# A minibinder sheet against endoribonuclease YbeY

The starting design was a 93-residue minibinder that laid four β-strands against helices and loops of endoribonuclease YbeY from Methylobacillus flagellatus. All structures, and the effect of every mutation, were computed rather than measured.

Target sequence: MPRLAMNVQYASEWDSLPNEKQFRKWARAALRVDTEATLRIVDEEEGRMLNRDYRGKDYATNVLTFPLEEEPWLVGDIILCAPVVAREAAEQNITLESHYAHLTVHGILHMHGYDHEDEHQAELMESIESFTMIQLGYPDPYSSEKRKR

Starting binder sequence: MEVDVLYVSVGKILDVVFVFRVNGERVLFLYMLFRIEEDGLDLQEIQGAIQKDENGKPKLTEEEADALIEEAKEYMANPEVVKEILEAIRANA

Computed backbone of the complex, before any changes:
Amino acid sequence: MPRLAMNVQYASEWDSLPNEKQFRKWARAALRVDTEATLRIVDEEEGRMLNRDYRGKDYATNVLTFPLEEEPWLVGDIILCAPVVAREAAEQNITLESHYAHLTVHGILHMHGYDHEDEHQAELMESIESFTMIQLGYPDPYSSEKRKR
Amino acid sequence: MEVDVLYVSVGKILDVVFVFRVNGERVLFLYMLFRIEEDGLDLQEIQGAIQKDENGKPKLTEEEADALIEEAKEYMANPEVVKEILEAIRANA
Repeated sequence: MPRLAMNVQYASEWDSLPNEKQFRKWARAALRVDTEATLRIVDEEEGRMLNRDYRGKDYATNVLTFPLEEEPWLVGDIILCAPVVAREAAEQNITLESHYAHLTVHGILHMHGYDHEDEHQAELMESIESFTMIQLGYPDPYSSEKRKR
Repeated sequence: MEVDVLYVSVGKILDVVFVFRVNGERVLFLYMLFRIEEDGLDLQEIQGAIQKDENGKPKLTEEEADALIEEAKEYMANPEVVKEILEAIRANA
């Protein structure tokens, strides 16, 4: 089994955040190779600044992923914006815990080089995410109703 | 029945997804996770999801889904299929 070294940085005023054990459990479920990850939870100002500075978008997004190294093991950063995650969970009528789990899995897969640039890649990655979430005991984030095609 | 077989490898892991369709509509997603070994693929996990229509009714019976799952298992057990997948993975490495 691949090994995970995860550093969780709480840089948010929100007090209903998952604990480090939960983040490690979720990340480990998506792990494919030995990985060193920093997962940082931020508020909207830092999230907006990071998205602007690195992607040219002047708004906070739910998750940003920065793969940094591939040798001798995978190294990268995952940024979760707490207020965006909370807003999305409310809008989608899902639990905050399940949404954090999904975004953590998503971020780890992205860091590993999975992507969703075209329809086939998106279908594959979404399927992997769905089955990973079900294995973790959460609802499928891509229910058949939401994935109408 | 139409089927798409999608796969990707990262490290020693191969993710395979079968998407089964009837008249363009998805009826079953089937996921298989393999560990890539020197001489083949070692099945670690298999999960299926029968798709539901707009009324929440399953699009396949359990018997129909089981038959498709067995076909997919036979497909992935075929040495020629495994050889082709391994060659494709290594060519893109």

At one end of the interface, binder V8, V10, I13 and D15 gathered around the target loops carrying R32 and Y114. Binder L6 and V17 rested on the helix bearing target L124, while binder R21 and R26 formed salt bridges with target E123. Farther along that helix, binder F29, Y31, Q47 and A49 surrounded target F131. Each mutant was made from, and compared with, the best design so far, here called the template.

## The outer strands and an adjoining loop

Relative to the starting design, V8K strengthened the predicted association with the target. In the first strand, the valine had lain against target Y114 and L124. The lysine kept only Y114, and binder L6 gained a contact with target H120. The methylene groups of a lysine can rest on an aromatic ring while its charge stays solvated, but no salt bridge appeared, and the contacts did not clearly explain the gain. V8K was carried forward.

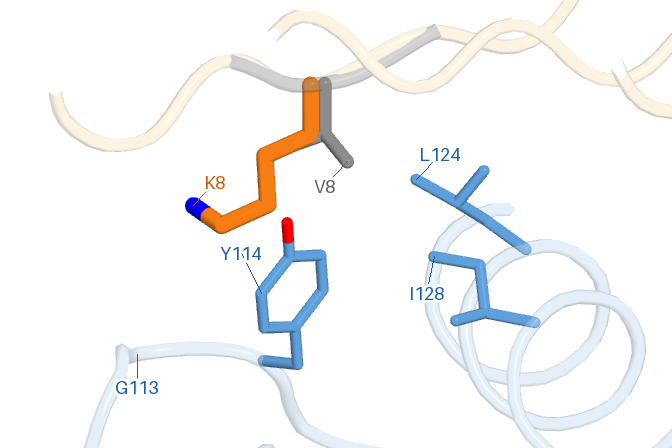
V8K, with the old side chain in gray, the new one in orange, and target G113, Y114, L124 and I128 in blue. Only one of the repeated predictions is pictured each time, with dashes for its possible hydrogen bonds; the text goes by what most predictions agree on, which may be fewer bonds.

The A49L mutant was predicted to bind better than the template. The alanine, in the fourth strand, had reached only target F131, whereas leucine touched both F131 and I134. These residues lie about a helical turn apart, and the longer side chain probably covered more of the nonpolar patch they form. A49L joined V8K in the template.

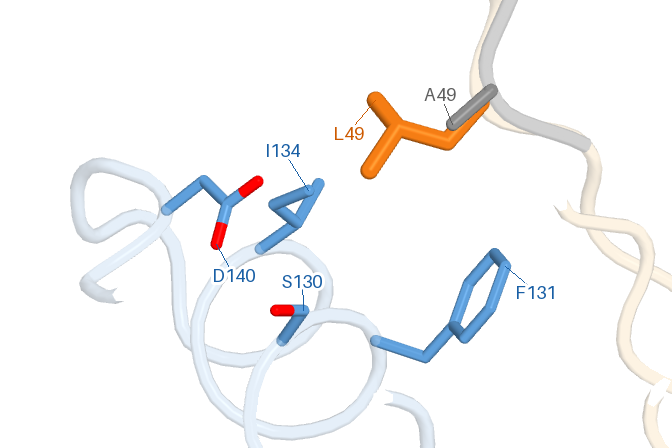
A49L beside target S130, F131, I134 and D140.

G11K, when placed in the template, shifted predicted binding unfavorably. The glycine, in the loop after the first strand, had only grazed target V33. Lysine leaned on V33, hydrogen-bonded to the backbone of target E70 and formed a salt bridge with target E71. Binder K8 and D15 also gained packing against target L124 and Y114, respectively, but binder V10 lost target R32. The loop may have depended on the backbone freedom of glycine, a loss that the added contacts could not repay. G11 was kept.

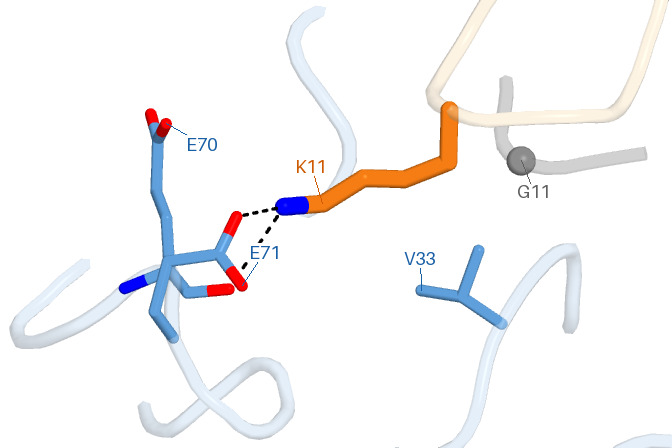
G11K with target V33, E70 and E71.

## The helix face around target E123

F29K improved the predicted affinity for the target. In the template, this third-strand phenylalanine had rested against target F131. Lysine preserved that contact while adding a salt bridge to target E123 and a hydrogen bond to target S127, and binder D4 no longer lay close to the like charge of E123. A flexible, nonaromatic chain may have fitted this partly polar surface better than a rigid ring, although the mutant could not separate removal of the ring from addition of the polar bonds. The template became V8K/F29K/A49L.

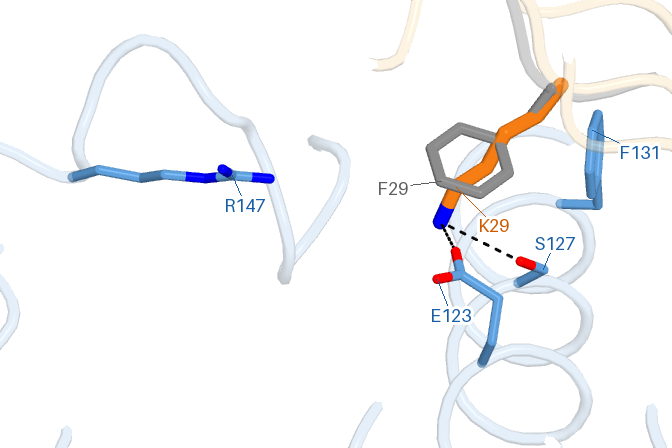
F29K among target E123, S127, F131 and R147.

With D4H, the modelled hold of the binder on the target was unchanged. Neither side chain made a steady target contact from this first-strand position, and the salt bridge between binder K29 and target E123 was lost. Removing a negative charge near an acidic surface thus brought no net benefit, and D4 stayed.

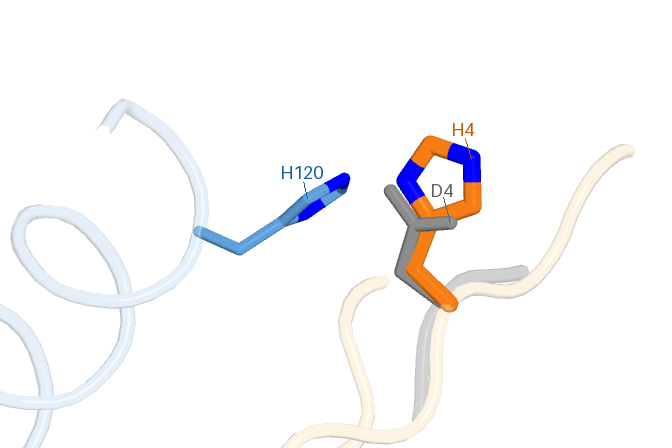
D4H shown with target H120.

## Toward the target's tail and the loops at R32 and Y114

Once K52H was in the sequence, computed affinity remained the same. The backbone of this binder loop residue had hydrogen-bonded to target S144, whereas the histidine had no lasting partner. That peripheral bond apparently contributed little, and the mutation was not retained.

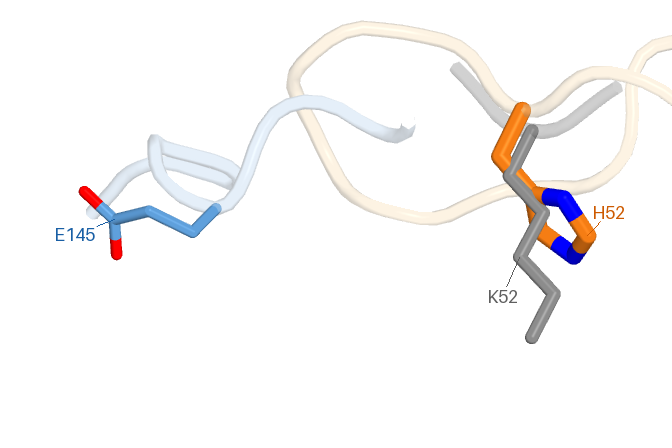
K52H shown with target E145.

Compared with the template, I13Y did not alter the predicted association. The second-strand isoleucine had touched target R32. Tyrosine did so too and extended to target P2, while binder L33 also came against R32. The extra contacts may have been too exposed to add much, and I13 was kept.

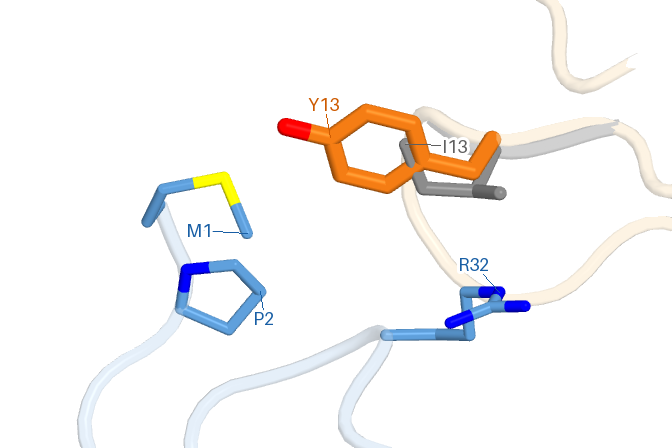
I13Y near target M1, P2 and R32.

The D15W mutant was judged far worse than the template in predicted binding. From the second strand, the aspartate had formed a salt bridge with target R32, hydrogen-bonded to Y114 and touched I128. Tryptophan lay against all of these and target H112, but made neither polar bond.

The surroundings changed as well. Binder V10 lost target R32 and Y114, binder I13 lost R32, and binder D4 approached the like charge of target E123. A new hydrogen bond from binder K8 to the backbone of target G113, and packing of binder L33 on R32, did not compensate. The likely cause was the loss of a small carboxylate matched to its polar partners, compounded by a bulky ring that displaced its neighbors. D15 was retained.

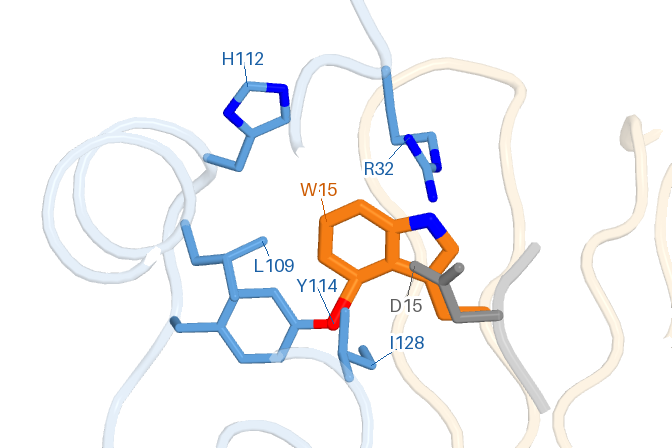
D15W amid target R32, L109, H112, Y114 and I128.

## The inner strands over target E123 and L124

R26V, introduced into the template, left predicted binding where it had been. The third-strand arginine had paired with target E123, whereas valine made no steady contact. Binder K29 also lost its bridge to E123, and binder D4 came near that glutamate. These ion pairs seemed to be worth little, as is common where water competes for the charges. The template kept R26.

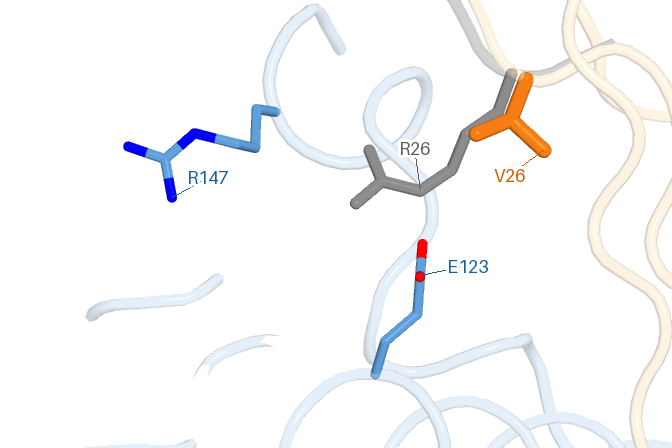
R26V with target E123 and R147.

The more conservative R26K also left the expected affinity as it was. Lysine preserved both the positive charge and the salt bridge to target E123. Since valine had done equally well without either, position 26 appeared tolerant of quite different side chains. The mutation was not adopted.

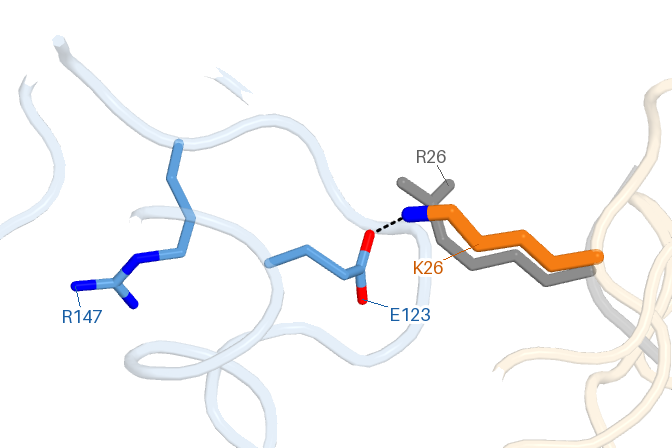
R26K with target E123 and R147.

With V17Y, the binder's predicted hold on the target loosened greatly. The valine had sat in the second strand against target L124 and S127. Tyrosine gave up L124, contacting target E123, S127 and F131 and hydrogen-bonding to S127. Meanwhile binder V19 lost its contact with E123, and binder K29 lost its polar bonds to E123 and S127. The ring was probably too large for this central site and disturbed the seating of the sheet on the helix. V17 stayed.

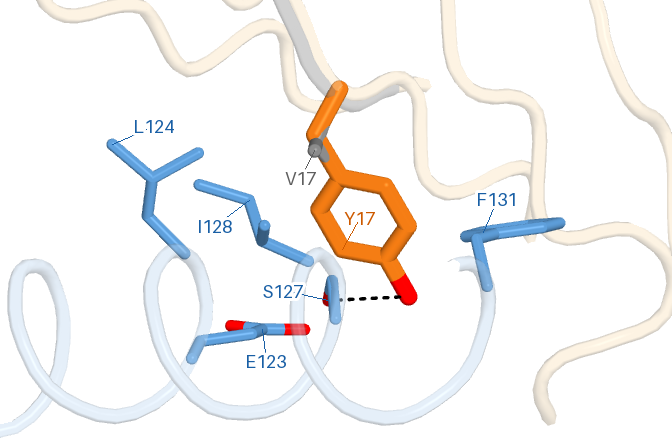
V17Y against target E123, L124, S127, I128 and F131.

## The fourth strand and the loop beyond it

With G56N in the sequence, predicted affinity was unchanged. This loop glycine had only brushed target E145, and asparagine found no consistent partner. The position seemed to lie outside the working interface, and the template was left alone.

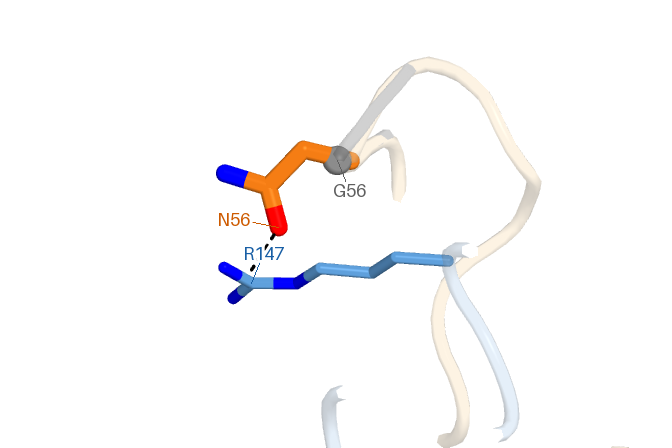
G56N shown with target R147.

Relative to the template, G48A made no difference to the computed association. Glycine and alanine alike scarcely reached target F131 from the fourth strand, although neighboring binder Q47 gained a hydrogen bond to target Q135. Side chains alternate between the faces of a strand, so a methyl group between positions 47 and 49 probably pointed away from the target. G48A was not carried forward.

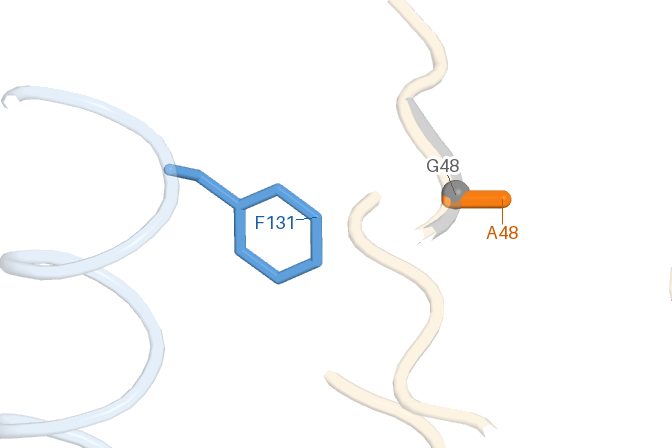
G48A near target F131.

The E54Q mutant was judged equivalent to the template in modelled binding. The loop glutamate had made glancing contact with target E145 and K148, and glutamine made none that persisted. A charge so loosely placed between an acidic and a basic residue presumably had little net effect. E54 remained.

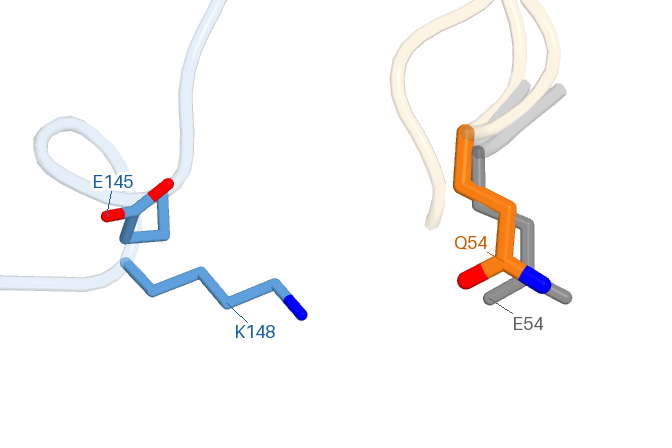
E54Q with target E145 and K148.

Placing Q47R in the template did not shift predicted binding. The fourth-strand glutamine had lain against target F131, and arginine kept that contact while extending to target Q135. Its charge found no acidic partner, so both side chains may have served mainly to cover the ring. Q47 was kept.

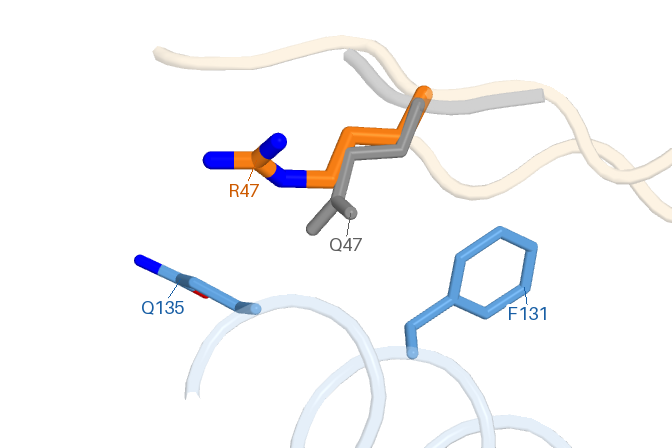
Q47R beside target F131 and Q135.

## Along the helix from target E123 to F131

K29L left the predicted affinity intact. Leucine still touched target F131, but it could form neither the salt bridge to target E123 nor the hydrogen bond to target S127, and binder D4 again lay near E123. Because leucine matched lysine, and lysine had outperformed phenylalanine, the earlier gain probably owed more to removing the aromatic ring than to adding polar bonds. K29 stayed in the template.

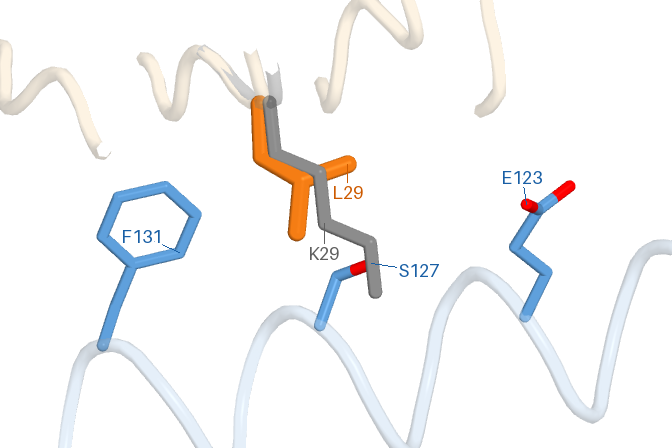
K29L with target E123, S127 and F131.

With R21Y, the binder's computed hold neither tightened nor loosened. The second-strand arginine had formed a salt bridge with target E123, which tyrosine merely skimmed. Once more a bridge to this glutamate appeared dispensable, perhaps because it was exposed and other basic residues remained nearby. R21 was retained.

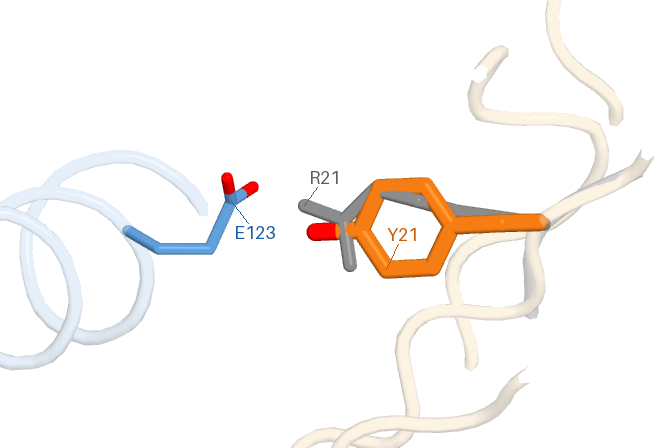
R21Y near target E123.

Once Y31N was introduced, the expected affinity stayed about the same. The third-strand tyrosine had hydrogen-bonded to target R32 and rested on target F131, and asparagine kept only the latter contact. Elsewhere, binder K8 gained a hydrogen bond to the backbone of target G113, while binder V17 and L49 reached target F131 and S130, respectively. These adjustments may have offset the loss, or the bond to R32 may have mattered little. The mutation was not kept.

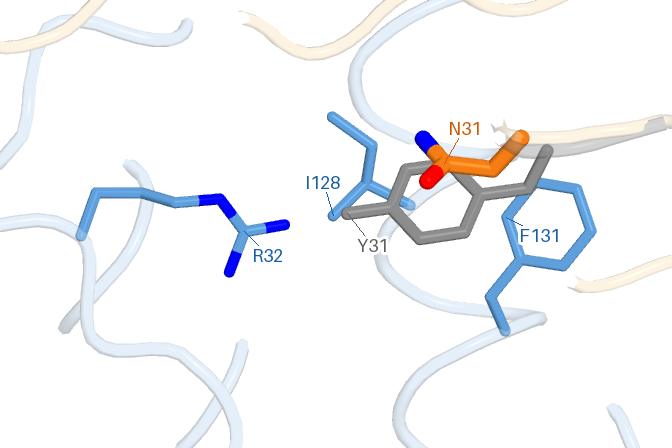
Y31N with target R32, I128 and F131.

## The interface as a whole

The best design of the series was V8K/F29K/A49L, which was predicted to bind far better than the starting design and had a confidently modelled interface.

Final binder sequence: MEVDVLYKSVGKILDVVFVFRVNGERVLKLYMLFRIEEDGLDLQEIQGLIQKDENGKPKLTEEEADALIEEAKEYMANPEVVKEILEAIRANA

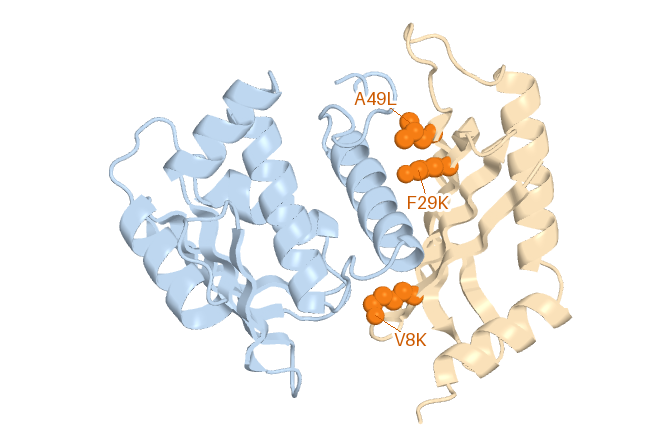
The whole final complex, with the target in pale blue, the binder in pale orange and the side chains of V8K/F29K/A49L as orange spheres.

The predictions favored a sheet seated closely on the target helix from E123 to I134, with binder positions 15 and 17 the most sensitive of those tested. They favored a small acidic residue at 15, paired with target R32 and Y114, and a compact nonpolar residue at 17, over target L124 and S127, although each preference rested on a single bulky replacement. Around target F131, leucine was preferred to alanine at binder position 49, where it also reached target I134, and lysine or leucine was preferred to phenylalanine at 29. Beside target Y114, lysine was preferred to valine at binder position 8. Binder L6, V10 and V19 supplied further packing but were never varied.

The changes to avoid, according to the predictions, were large aromatic residues at binder positions 15 and 17, a return to phenylalanine at 29, and lysine in place of the loop glycine at 11. Individual salt bridges to target E123 and contacts with the target's tail could be given up without evident cost, and extra contacts at the rim brought no gain. Predicted binding appeared to depend chiefly on side chains of suitable size and chemistry near the center of the interface.